# Residue replacements in a nanobody against the phage gp6-like head-tail connector protein

The target is the phage gp6-like head-tail connector protein: MPMPTLADLKTHLRIRHGHEDADLQMKLDAAIDNASQFINRPIPWTDEAGDPVDVPNSVRLGILIIAAELYSNREQSVVGTIYTSIPKAENMLHFYRVGLGI

The starting nanobody, numbered sequentially along its chain, is: QVQLVESGGGLVQAGGSLRLSCAASGSTSGTNAMGWYRQAPGKERELVAAITSGGRIVYADSVKGRFTISRDNAKNTVYLQMNSLKPEDTAVYYCNFLQILVRGGSFSFSDYWGKGTPVTVSS

Predicted complex (target, then binder):
């Protein structure tokens, strides 16, 4: 699968306007960075032979779920906000984690 | 937790330049994004520019080509260079630090805001 796009995130959230596009894109980018750090490899990644690996559907959905949660909390005006965990997104990414020898 | 200190705002004439800074201190680990939102009186807060810990950058369409965001990861400091300023850029500019942590095998999110730094662009 290709990397998730702004259009994919907007479809996931049922957003049909464009006036929040910059904010949505930022949240998508943060979600991609987080997923990559969580699975401990770049997204997209390569196999041992150096060939590109298509982004798995579960990784793509995990990224969209993270970005959607970040968007849902966009209007809170608080100093330091800690949100509850999102086990569904973690479960989507878990099988693609690689070694922790960092 | 995370504390944010903004600086660099002020009064400037149209066509002028300002540089905003925001330093983050405290528990800054994990995946994060730093950036600037602005809010003019009677308007909704809007994203101006952001940069993620992975180096991805976003700009609002209204500032593309005029504003440049950059980040010094060693100092956990984000900068916004604002050139060719217009009266429409008049607002309070808020630094934002968006943090994603893995805790107990799950993700948790934290959203931190600075106190804001006013920017006034006169005609």
């Amino acid at each position: 699968m290709p990397m998730p796009t702004l259009a994919d995130l907007k479809t996931h959230l049922r957003i049909r306007h464009g006036h929040e596009d910059a904010d949505l894109q930022m949240k998508l980018d943060a979600a991609i960075d987080n997923a990559s750090q969580f699975i401990n490899r770049p997204i997209p990644w390569t196999d041992e032979a150096g060939d590109p690996v298509d982004v798995p559907n579960s990784v793509r959905l995990g990224i969209l779920i993270i970005a959607a949660e970040l968007y849902s909390n966009r209007e809170q005006s608080v100093v330091g906000t800690i949100y509850t965990s999102i086990p569904k997104a973690e479960n989507m990414l878990h099988f693609y984690r690689v070694g922790l020898g960092i | 937790q995370v504390q944010l200190v903004e600086s660099g705002g002020g009064l400037v004439q149209a066509g002028g330049s300002l540089r905003l800074s925001c330093a983050a201190s405290g528990s800054t680990s994990g995946t994060n994004a730093m950036g600037w939102y602005r809010q003019a009186p009677g308007k909704e807060r809007e994203l101006v520019a952001a940069i993620t810990s992975g180096g991805r950058i976003v700009y609002a369409d209204s500032v593309k080509g005029r504003f440049t965001i950059s980040r010094d990861n060693a100092k956990n400091t984000v900068y916004l260079q604002m050139n060719s300023l217009k009266p429409e850029d008049t607002a309070v500019y808020y630094c934002n630090f968006l943090q994603i942590l893995v805790r107990g095998g799950s993700f948790s999110f934290s959203d931190y805001w600075g106190k804001g730094t006013p920017v006034t662009v006169s005609s």

All structures and binding changes described here are computed predictions, not measurements.

## 1. V58M/F107H

V58M/F107H gives a far worse predicted binder. In the starting nanobody, V58 in CDR2 rests against target A22, Q25 and M26, while F107 in CDR3 occupies a largely hydrophobic patch around target F38, I66, A89 and L93. The new design cannot be placed reliably on the target. Polar histidine may suit that patch poorly, but either replacement could be responsible. The starting nanobody remains the incumbent.

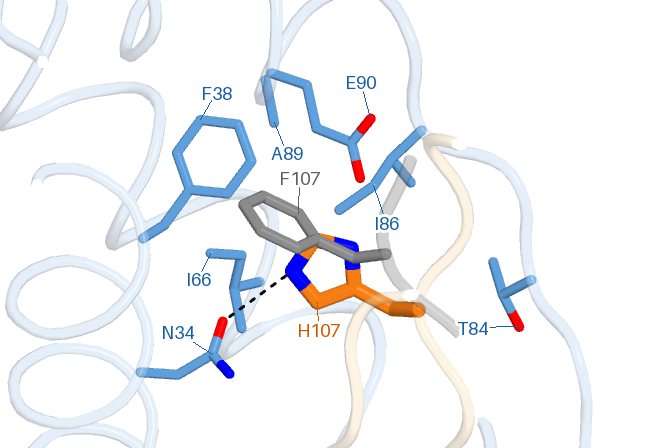
F107H near target F38, I66 and I86, with the old side chain gray, the new one orange and target residues blue. Only one of the repeated predictions is pictured each time, with dashes for its possible hydrogen bonds; the text goes by what most predictions agree on, which may be fewer bonds.

## 2. I100L

Given I100L, the model expects essentially unaltered binding. Isoleucine at this CDR3 position touches target N34 and L70. Leucine, equally large but differently branched, keeps both and also reaches target A30, without evident benefit. The incumbent stands.

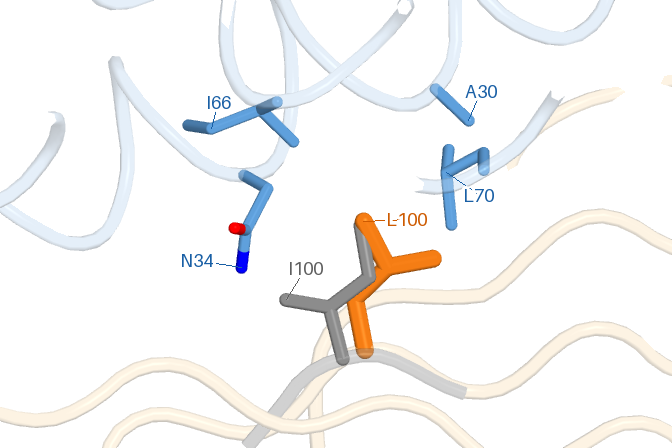
I100L among target A30, N34, I66 and L70.

## 3. S106R

Following S106R, predicted binding is enhanced. The CDR3 serine only grazes target S85, P87 and E90, whereas arginine hydrogen-bonds to the S85 backbone and lies against P87. Its greater reach plausibly secures this target loop, although framework Y37 loses a hydrogen bond to target K27. S106R is carried forward.

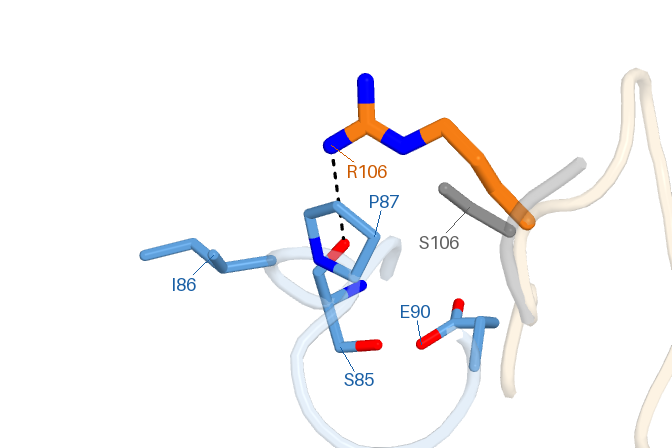
S106R beside target S85, P87 and E90.

## 4. I100L/G105R

Built from the incumbent, I100L/G105R is predicted to be the stronger binder. L100 again adds target A30. Further along CDR3, G105 scarcely meets the target, but arginine supplies a side chain that rests on target H94, and the neighbouring binder G104 gains a backbone hydrogen bond to target R97. Since I100L alone is neutral in design 2, G105R is the likelier contributor, though the two may cooperate. Both are kept.

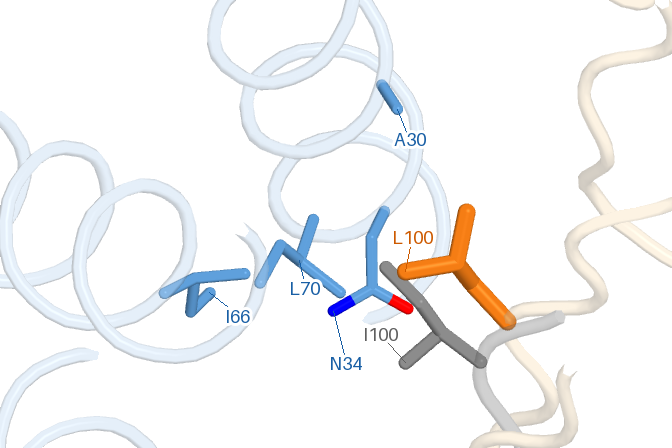
I100L with target A30, N34, I66 and L70.

## 5. D111S

D111S seems to hurt predicted binding. The CDR3 aspartate contacts target I82 and shares a backbone hydrogen bond with target G80; serine keeps neither. Binder F109 also loses its backbone pairing with target Y83, suggesting a looser hold on this target loop. The replacement is dropped.

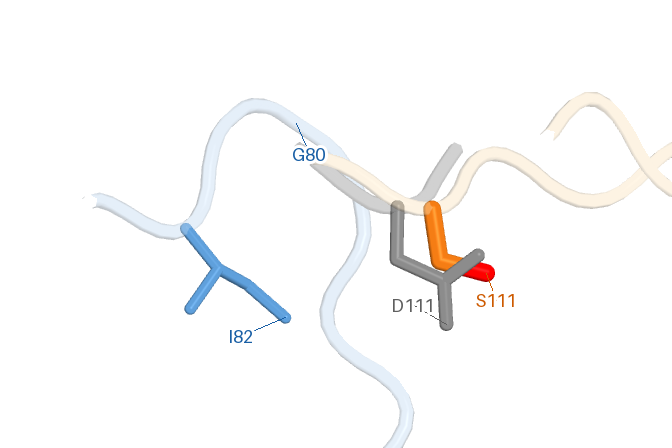
D111S beside target G80 and I82.

## 6. R56S

R56S yields a better predicted binder. In CDR2, arginine forms salt bridges with target D29 and D33. Serine gives these up but hydrogen-bonds to D29, while the backbone of binder G54 gains a bond to D33. A small polar residue may let CDR2 settle more comfortably against the acidic helix. This design becomes the incumbent.

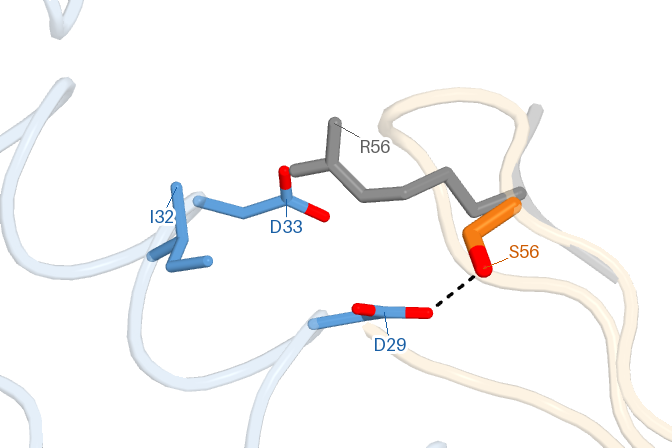
R56S facing target D29, I32 and D33.

## 7. D111R

Given D111R, the model expects diminished binding. In the present incumbent, D111 only skims target G80 and T81. Arginine reaches the backbones of target L70 and N73 but brings its positive charge near target K27, and binder F109 loses contact with target N34, I66 and I86. Repulsion and lost packing probably outweigh the new hydrogen bonds. D111 stays.

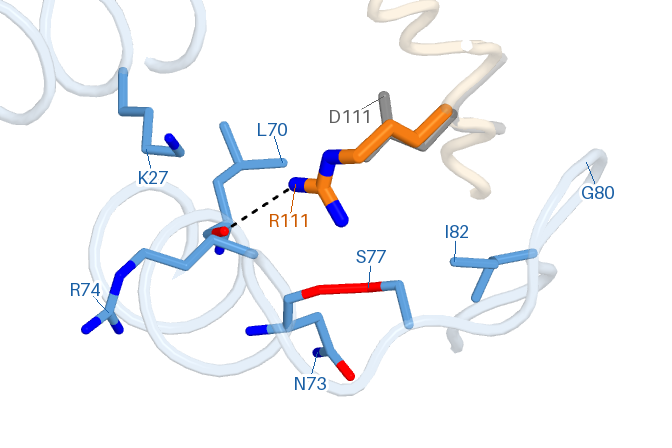
D111R with target K27, L70, N73 and G80.

## 8. R106I/S108A

Following R106I/S108A, both in CDR3, modelled binding is reduced. Isoleucine forfeits the arginine's hydrogen bond to target S85 and its contact with target E90. Alanine sits against target Y83, which the serine hardly reaches. Losing the polar contact is a plausible cause, but the replacements are not separated, and neither is kept.

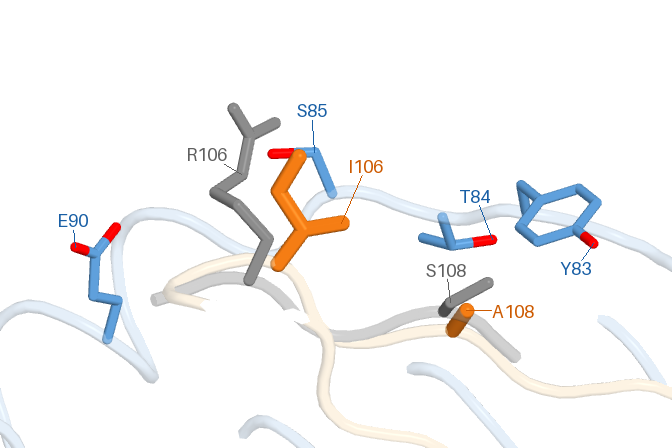
R106I/S108A along target Y83, T84, S85 and E90.

## 9. L98Y/G104R

Derived from the incumbent, L98Y/G104R is predicted to be much the weaker binder. Within CDR3, L98 normally touches target L70 and the G104 backbone bonds to target R97. Both replacements add bulk that might disturb the loop, but no dependable complex emerges to show how. Both are discarded.

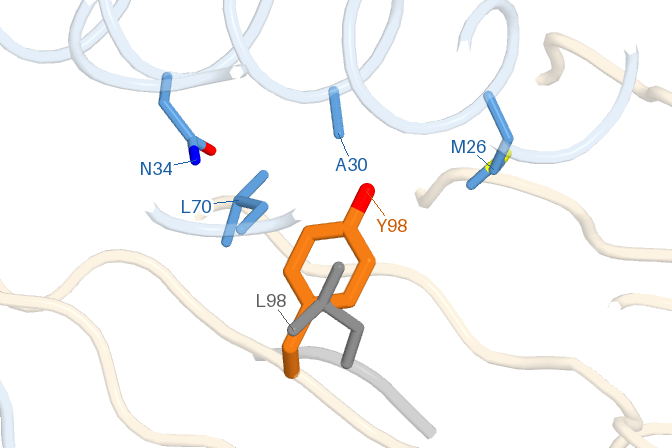
L98Y near target M26, A30, N34 and L70.

## 10. G54D/R106L

G54D/R106L appears to hurt computed binding severely. In CDR2, the glycine's backbone hydrogen bond to target D33 gives way to a carboxylate close to that same acid, and binder T52 and S56 lose their bonds to the helix. In CDR3, leucine loses the arginine's bond to target S85. Both charge repulsion and this loss may contribute. The incumbent is retained.

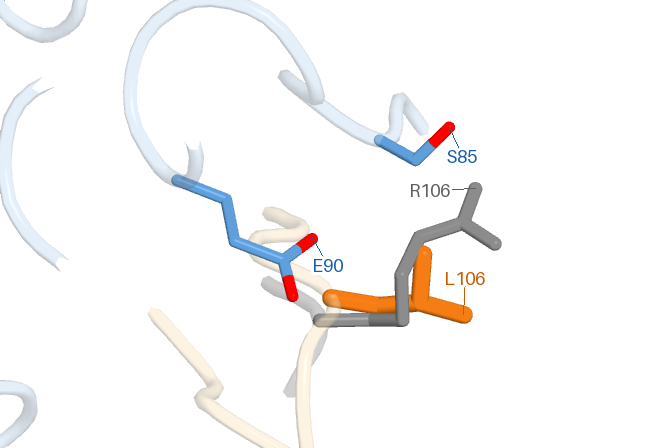
R106L beside target S85 and E90.

## 11. F107Y

F107Y makes a far worse predicted binder. Tyrosine retains the CDR3 phenylalanine's packing against target N34, F38, I66, I86 and E90, and adds A89 and L93. However, its backbone bond to E90 disappears, as does that from binder G104 to target R97. Fitting a hydroxyl into this mostly nonpolar site may be costly and shift the loop. F107 stays.

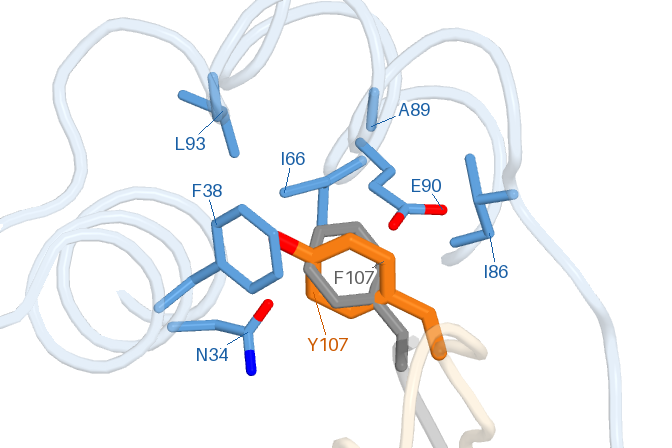
F107Y among target F38, I66, I86, E90 and L93.

## 12. L100K

Given L100K, the model expects greatly diminished binding. The CDR3 leucine spans target A30, N34 and L70, whereas lysine keeps only N34. Binder F109 also loses its backbone bond to target Y83. A charged side chain appears ill suited to a site that accepts both leucine and isoleucine, and it is not adopted.

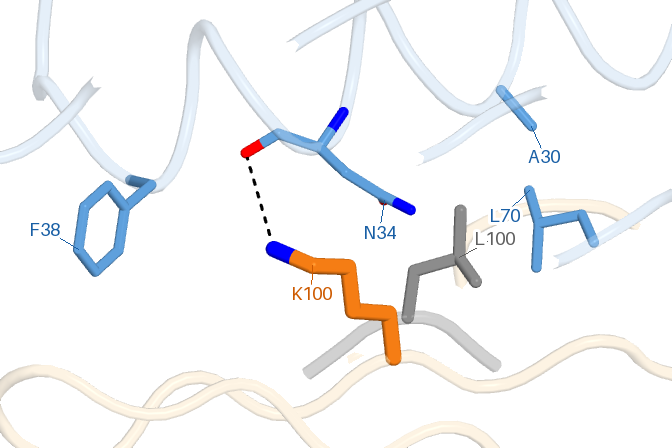
L100K with target A30, N34, F38 and L70.

## 13. G104R

Following G104R alone, predicted binding is reduced. The backbone bond to target R97 is lost, and arginine finds no lasting partner. Glycine may permit a CDR3 turn that larger residues resist. The decline is smaller than in design 9, suggesting that L98Y adds harm there. The incumbent stands.

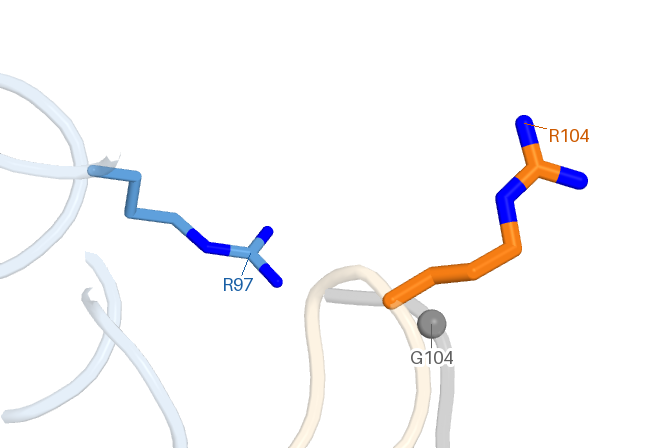
G104R near target R97.

## 14. D111A

Built from the incumbent, D111A is predicted to be neither stronger nor weaker. Alanine, like aspartate, only brushes the loop around target G80, while framework W113 gains a bond to the backbone of target Q76. The charge at this CDR3 position thus seems dispensable here. Serine's penalty arises in an earlier incumbent, where D111 engages the loop more closely, which may account for the difference. D111A is not kept.

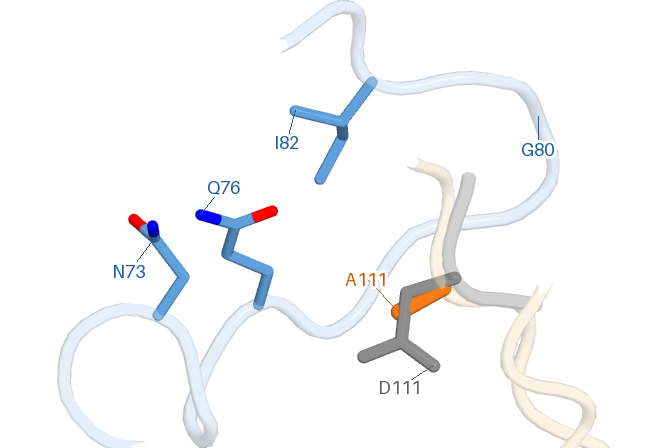
D111A with target N73, Q76, G80 and I82.

## 15. T52R/S110G

T52R/S110G seems to hurt modelled binding greatly. In CDR2, the threonine's hydrogen bond to target D33 gives way to salt bridges with target D29 and D33, but binder G54 and S56 lose their own bonds to those acids. Position 110 in CDR3 makes little contact either way, though glycine could loosen the loop. Crowding by arginine would agree with design 6, but is not isolated here. Neither replacement is retained.

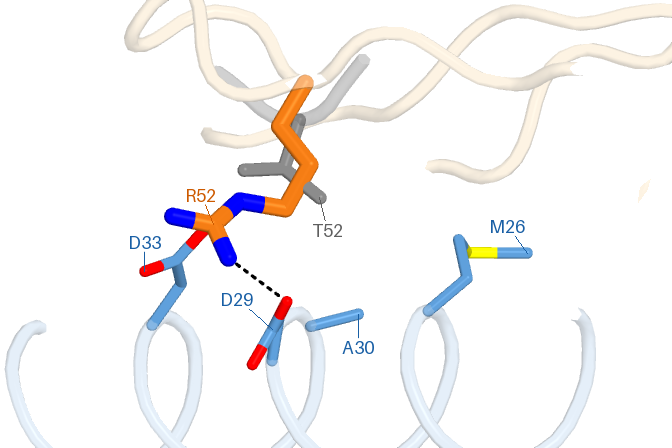
T52R facing target M26, D29, A30 and D33.

## 16. F109Y

F109Y produces a worse predicted binder. The CDR3 phenylalanine lies against target N34, I66, L70 and I86 and pairs its backbone with target Y83. Tyrosine keeps L70 but trades the rest for target E69, T84 and a hydrogen bond to N73. The hydroxyl apparently draws the ring from its hydrophobic seat toward polar partners. F109 stays.

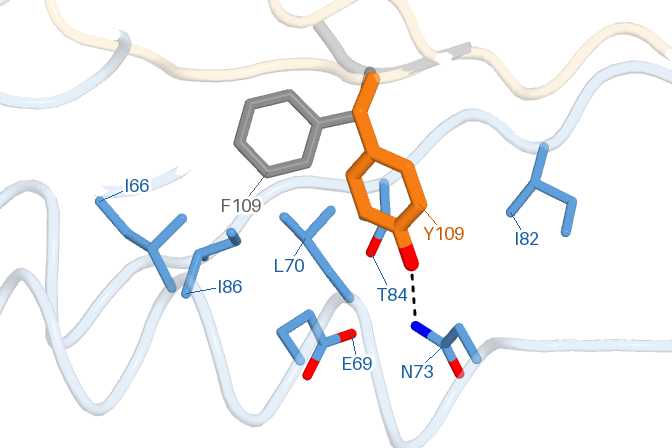
F109Y among target I66, E69, L70, N73 and I86.

## The final design and what the target favors

The best design is that of section 6, carrying R56S/I100L/G105R/S106R. Its interface is confidently modelled, and its predicted binding is far better than that of the starting nanobody.

Its sequence is: QVQLVESGGGLVQAGGSLRLSCAASGSTSGTNAMGWYRQAPGKERELVAAITSGGSIVYADSVKGRFTISRDNAKNTVYLQMNSLKPEDTAVYYCNFLQLLVRGRRFSFSDYWGKGTPVTVSS

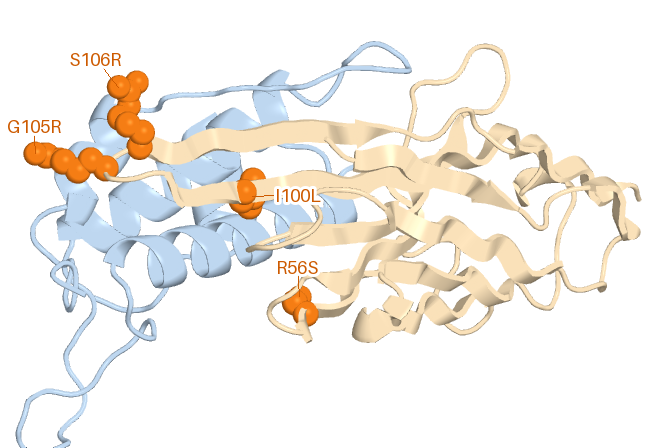
The final complex, with the target pale blue, the binder pale orange and side chains that differ from the start as orange spheres.

The predictions favor a hydrophobic CDR3 core against target F38, I66, L70 and I86, with phenylalanine at binder positions 107 and 109, leucine or isoleucine at 100, and probably leucine at 98. Around this core they favor glycine at 104, whose backbone meets target R97, and arginine at 106 and probably 105, reaching target S85 and H94 respectively. Position 111 tolerates aspartate or alanine.

Against target D29 and D33, they favor compact hydrogen-bonding residues in CDR2, namely T52, G54 and S56; salt bridges alone do not ensure better predicted binding. They argue against hydroxyls on the core rings, lysine at 100, arginine at 104, and arginine or serine at 111. Less certainly, because the evidence comes from paired replacements, they also disfavor an acid at 54 and a bulky residue at 52.